# Mutating a nanobody against pyridoxamine 5'-phosphate oxidase

A glutamate in a loop of pyridoxamine 5'-phosphate oxidase from Actinomycetes sits where a nanobody's CDR1 and CDR3 loops meet this target. Nearby helices and strands present a mixture of charged and hydrophobic side chains.

Target sequence: MFTDTDRALLDRPLHGLLTIPPGPQRLPAPRPVWFERTADDEIQLFSMADALKVRRLEAEPLASFVVITPGGEPEGWVSIEADVTLPEDGATDLALRLAERYWEDLTPERRDRIEDYSVEENLRRIVLHPRRVTRGPA

Starting nanobody: QLQLVESGGGLVQAGGSMRLSCAASGSISNMFMGWHRQAPGKQRELVAAILGGVTRYDDSVKGRFTISRDNTKNTVYLQMNSLKVEDTAVYYCARIYMGEGYGAAYWGQGTQVTVSS

Predicted starting complex, target first:
Amino acid sequence: MFTDTDRALLDRPLHGLLTIPPGPQRLPAPRPVWFERTADDEIQLFSMADALKVRRLEAEPLASFVVITPGGEPEGWVSIEADVTLPEDGATDLALRLAERYWEDLTPERRDRIEDYSVEENLRRIVLHPRRVTRGPA
Amino acid sequence: QLQLVESGGGLVQAGGSMRLSCAASGSISNMFMGWHRQAPGKQRELVAAILGGVTRYDDSVKGRFTISRDNTKNTVYLQMNSLKVEDTAVYYCARIYMGEGYGAAYWGQGTQVTVSS
């Protein structure tokens, strides 16, 4: 269960590091994502519906998720082990909400390496249901 | 590579209206598109966004601004009504890629909107 301190960290527009079960002969690879905490202490995020991560989560619906305080602040982190569900609805609304919440990621100074802007978005919502939460520093 | 060209900016009196256009060099169907603005001395901020038939607006413009698109012309519009001096900014059209679980933006060059009292 989350403490009030955990919720305060999770409610900031920080990147979460999502790790899903790897494929054969691969290591788990944490990836930064936008996210939000729901009133029921779930973590929700999105991806392309046909992304590899979605297919892997359909096969093995487990994930870990870490949020850490930015550099220059006192150290703090929350680490979550979660079961995953993949609802068919709500992804577009979530993505638009998160674009507002994370607007600083969209500045010209953070211009990215997206190489094919012609790709259409067909998004899937991903919901993490925490089953074990740890935090630090102790 | 997608190119975005904004037009329609200029000088307008407070209370007036203006429509911005963003012409894309290719199809923008089912793409996340947005309008952002940057006022002098301020950070760029999201104004409005559209994906499919879903739109969202910053609270400061809700009810006054409308984002729309014409997929046959590969053009995104921002209709701005009841303009205020605070709306003075460079307005940027953006293609926002959301497929990686975070967003990243490809920007046009911007068009100046100046609202005089």

All structures and outcomes here are predictions, and real binding may differ. Numbering runs sequentially along each chain and follows no antibody scheme. Each mutant is made from and compared with the reference, the best design so far.

## G103V

G103V underperforms the reference in silico by a wide margin. Gly103, in CDR3, only grazes the target's Trp34, Asp105 and Leu106, yet with valine there the nanobody has no reliable placement. The loop may need glycine's backbone freedom or its small size.

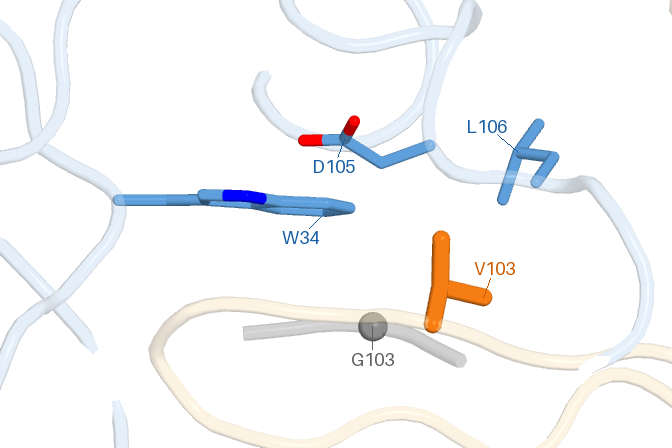
G103V is shown with the old residue in gray, the new one in orange, and target Trp34, Asp105 and Leu106 in blue. Each close-up shows one of several predicted models, with close polar atoms joined by dashes; the text follows the consensus of the predictions, so the two can differ.

## F32W, R56Q and G99E

Together, F32W, R56Q and G99E underperform badly. In the reference, Phe32 rests on target Leu96 and Ala99, Arg56 forms a salt bridge with target Glu100, and Gly99 pairs backbones with target Met48. The mutant has no dependable pose, so added bulk, altered charge and lost flexibility all remain possible causes.

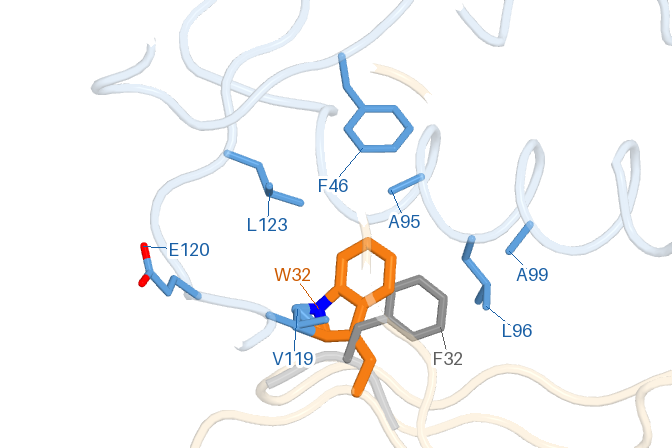
F32W is shown among target residues including Phe46, Leu96 and Ala99.

## M31N

M31N performs on a par with the reference and is not kept. In CDR1, Met31 lies against target Ser118, whereas asparagine hydrogen-bonds to the target's Glu121 and Val119 backbone. Binder Met98 meanwhile loses its backbone hydrogen bond to that glutamate, so gain and loss may cancel.

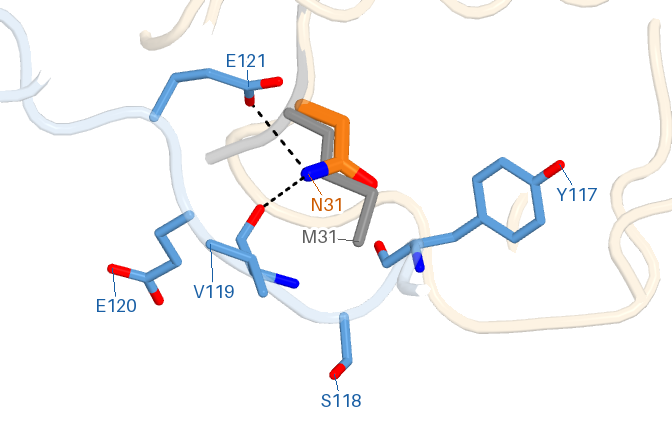
M31N appears beside target Ser118, Val119 and Glu121.

## A105Y

With A105Y, the design underperforms. Both alanine and tyrosine at this CDR3 position touch target Leu106. The ring finds no new partner, suggesting that its bulk is a burden here.

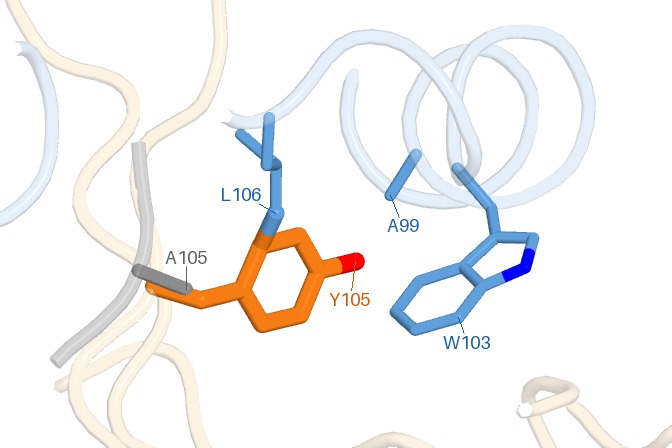
A105Y is drawn with target Ala99, Trp103 and Leu106.

## G103L

The G103L mutant underperforms in silico. Glycine's faint contact with target Trp34, Asp105 and Leu106 gives way to an uncertain pose. Leucine is larger than valine but costs less, so size alone is an unlikely explanation, and backbone shape may matter.

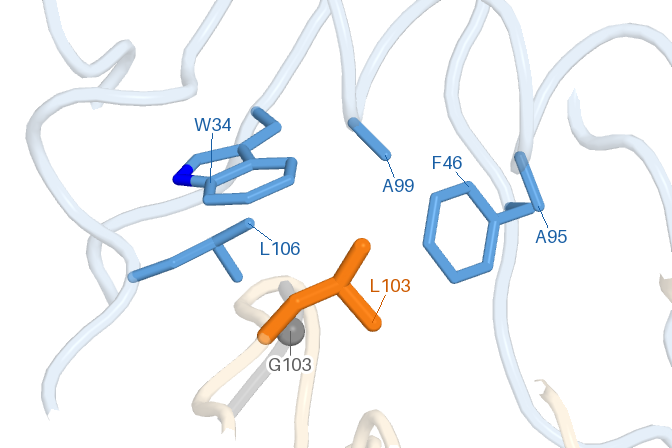
G103L is shown with target residues including Trp34, Phe46 and Leu106.

## N30V, F32W and G101E

Combining N30V, F32W and G101E yields a mutant that greatly underperforms. The reference's Asn30 touches target Glu120 and shares a backbone hydrogen bond with target Glu121, while its Gly101 pairs similarly with target Trp34. No convincing complex emerges. Both mutants carrying F32W fare poorly, but neither isolates it.

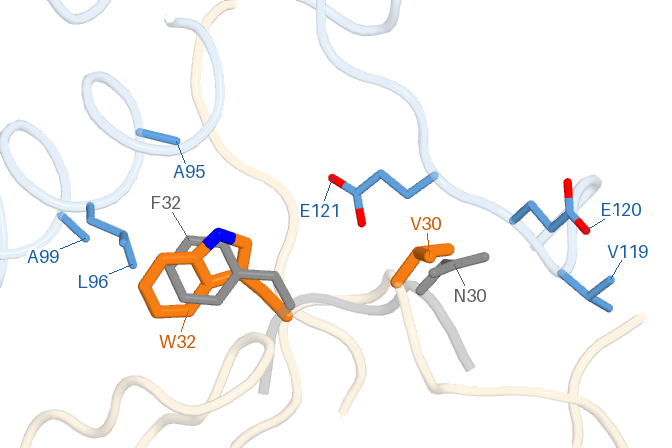
F32W and N30V appear with target residues including Leu96, Glu120 and Glu121.

## R95L

R95L underperforms the reference. Arg95 in CDR3 makes a salt bridge with target Glu121 and hydrogen-bonds to the backbone of target Tyr117 and Val119. Leucine can do neither and holds no lasting contact. Binder Phe32 and Met98 also lose their backbone bonds to that glutamate, suggesting that the arginine organizes its surroundings.

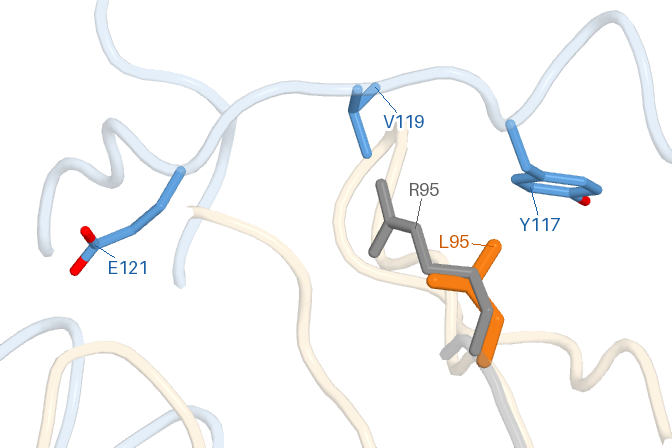
R95L is drawn with target Tyr117, Val119 and Glu121.

## G101A, G103K and Y106G

The mutant carrying G101A, G103K and Y106G underperforms severely. These CDR3 mutations affect the backbone partner of target Trp34, the nearby glycine, and a ring resting on target Tyr117. The nanobody cannot be placed reliably. Losing its Gly103 could suffice, judging by the single mutants, though the other changes may contribute.

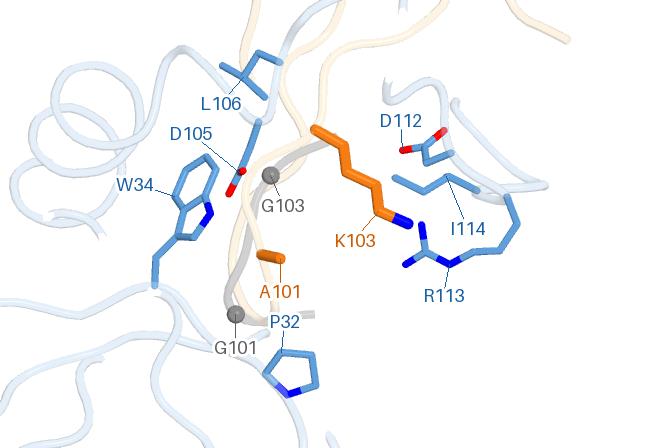
G101A and G103K are overlaid on the reference pose near target Trp34, Leu106 and Ile114.

## R95M

R95M also underperforms in silico. Methionine is long and flexible like arginine, but it keeps no stable contact, and binder Phe32 and Met98 again lose their bonds to target Glu121. The position appears to need arginine's charge and hydrogen-bond donors as well as its reach.

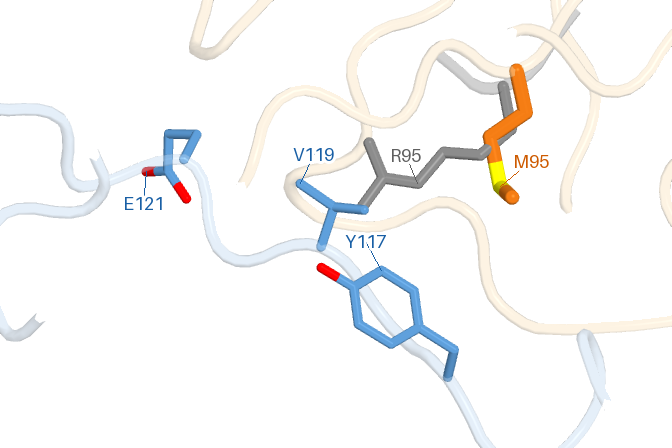
R95M is shown beside target Tyr117, Val119 and Glu121.

## F32A and A105G

Paired, F32A and A105G underperform by a large margin. One removes the ring lying on target Leu96 and Ala99, and the other removes the methyl touching target Leu106. The pose becomes uncertain, plausibly through lost hydrophobic packing. The starting nanobody remains the reference.

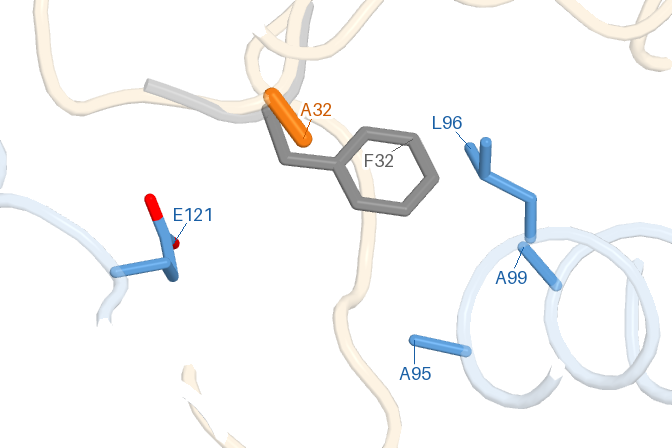
F32A is overlaid on the reference pose with target Ala95, Leu96, Ala99 and Glu121.

## M31L and A104I

Together, M31L and A104I outperform the reference in silico, and both are carried forward. Binder residue 31 shifts from target Ser118 to Glu120. In CDR3, Ala104 lies against target Ile114, whereas isoleucine brushes target Leu106, Arg110 and Arg113. Binder Leu51 also gains contact with target Glu121. These modest shifts do not reveal which mutation helps.

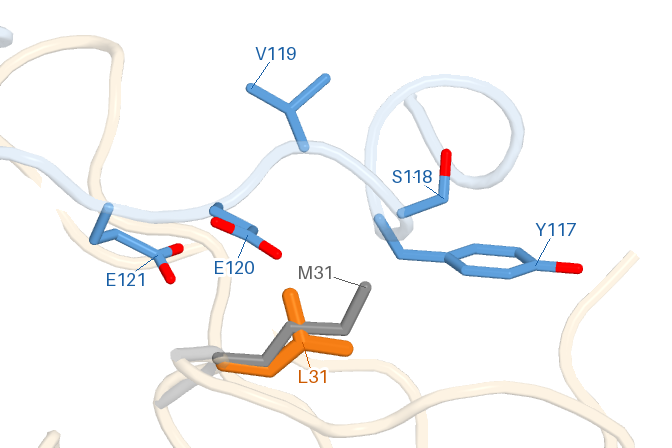
M31L appears along the target loop from Tyr117 to Glu121.

## M98V

M98V outperforms the reference and replaces it. In CDR3, methionine touches target Trp34, Phe46, Ala95 and Glu121. Valine keeps the Phe46 and Glu121 packing and adds target Leu123, although the backbone bond to the glutamate disappears. Binder Leu51 now reaches target Leu96. A compact, less flexible side chain may fit this largely hydrophobic patch better.

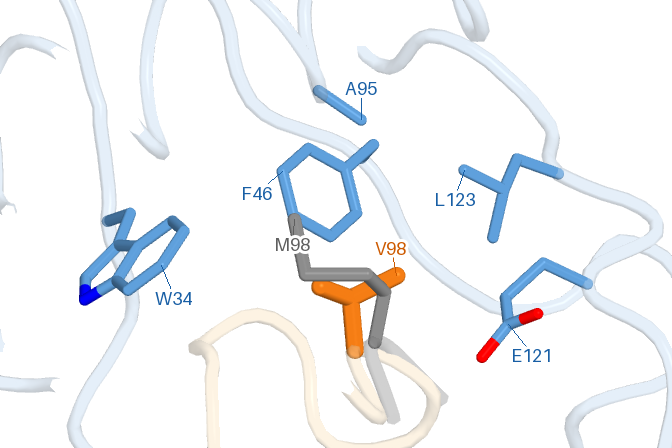
M98V is shown with target Trp34, Phe46, Ala95, Glu121 and Leu123.

## V98I

V98I underperforms sharply, so valine stays. Isoleucine meets the same target residues, Phe46, Glu121 and Leu123. Elsewhere, binder Leu51 loses target Glu121 and binder Leu31 gains target Ser118. The contacts do not explain so large a drop, and simple crowding is doubtful because the longer methionine is also accommodated.

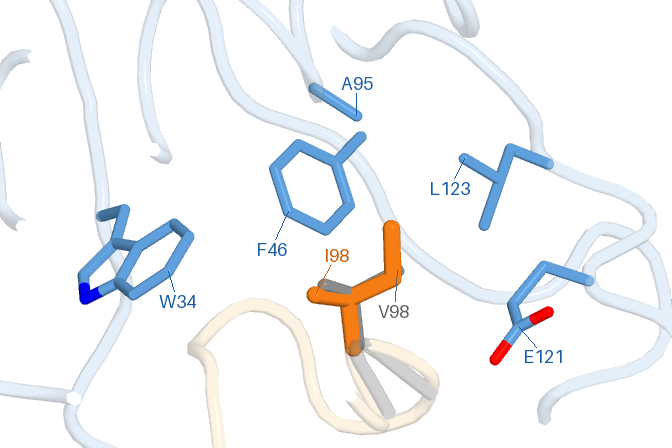
V98I is drawn among target residues including Phe46, Glu121 and Leu123.

## R56W and I96Y

With R56W and I96Y, the design underperforms heavily. Tryptophan in CDR2 touches target Leu96 and Glu100 but forfeits arginine's salt bridge, while tyrosine in CDR3 retains isoleucine's contact with target Leu106. The binder's own Glu100 gains a backbone bond to target Lys53, but its Phe32 and Arg95 lose hydrogen bonds to target Glu121 and Tyr117, respectively. These polar losses may explain the result, though neither mutation is tested alone.

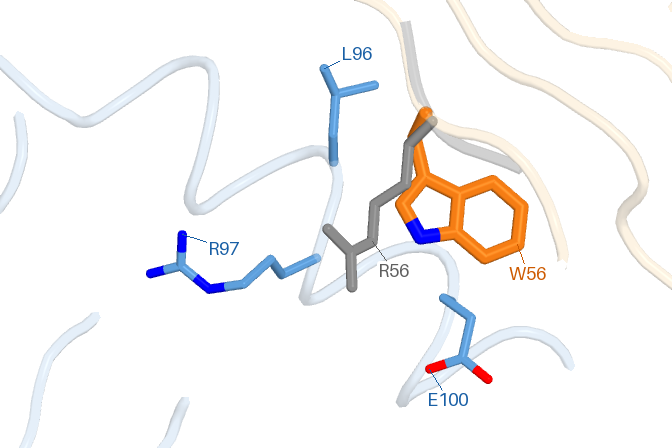
R56W appears with target Leu96, Arg97 and Glu100.

## S29R, V54S and Y97V

The combination of S29R, V54S and Y97V outperforms in silico and becomes the reference. In CDR1, Arg29 only skims target Glu120, as serine does. In CDR2, Ser54 trades valine's packing on target Thr92 and Leu96 for a hydrogen bond to target Asp93, a natural partner for a hydroxyl. In CDR3, Tyr97 grazes target Glu121, whereas valine settles on target Ile114. Among other shifts, binder Asn30 gains a hydrogen bond to target Glu120. No single mutation can be credited.

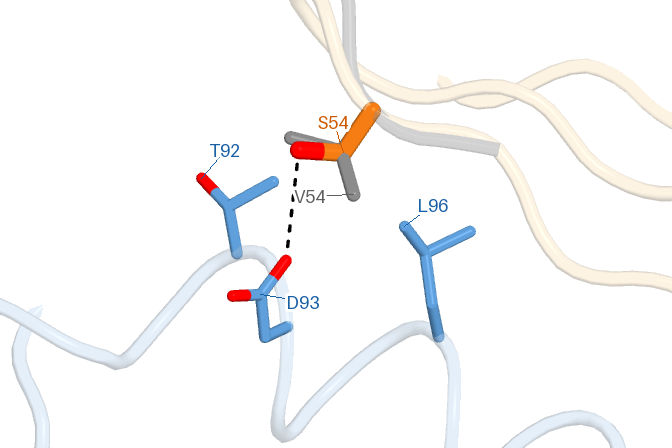
V54S is shown beside target Thr92, Asp93 and Leu96.

## I104A

The reversion I104A underperforms, and isoleucine is retained. Binder Ile104 now leans on target Arg110, while alanine touches target Asp112 instead. Binder Leu2 and Arg95 lose interactions with target Tyr117, and binder Leu31 loses target Glu120. The larger side chain seems to help seat the nanobody, at least in this background.

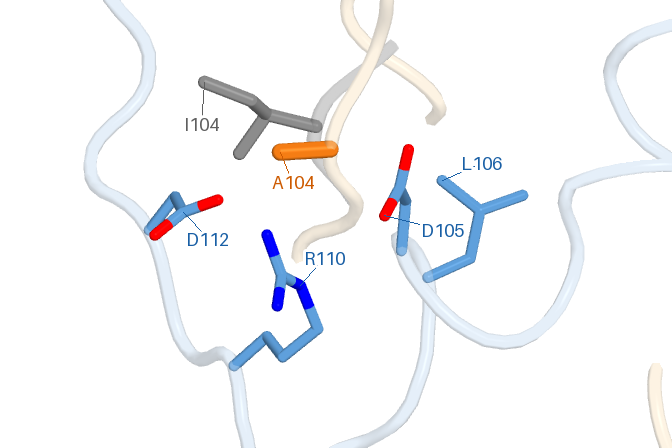
I104A is drawn with target Asp105, Leu106, Arg110 and Asp112.

## The resulting design and what the target wants

The best design carries S29R, M31L, V54S, Y97V, M98V and A104I. It far outperforms the starting nanobody in silico, with a confidently predicted interface.

Final sequence: QLQLVESGGGLVQAGGSMRLSCAASGSIRNLFMGWHRQAPGKQRELVAAILGGSTRYDDSVKGRFTISRDNTKNTVYLQMNSLKVEDTAVYYCARIVVGEGYGIAYWGQGTQVTVSS

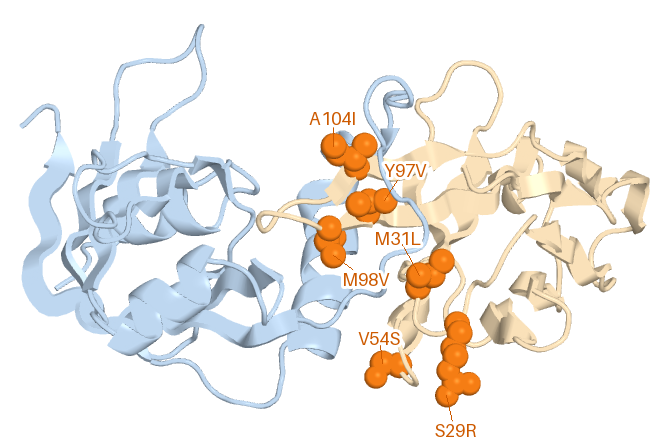
The whole complex shows the target in pale blue, the nanobody in pale orange and the mutated side chains as orange spheres.

The predictions favor a binder that meets the target's Tyr117 to Glu121 loop with charge and hydrogen bonds, notably from Arg95. They prefer valine at binder position 98, against target Phe46 and Leu123, and isoleucine over alanine at 104. CDR3 does best with glycine at 103 and with alanine rather than tyrosine at 105.

With support only from combined mutations, they also favor binder Phe32 on target Leu96 and Ala99, binder Arg56 paired with target Glu100, binder Ser54 at target Asp93, and binder Val97 on target Ile114.

The changes to avoid, by these predictions, are a hydrophobic replacement for the binder's Arg95, a side chain at 103, a large ring at 105 and even the seemingly conservative isoleucine at 98.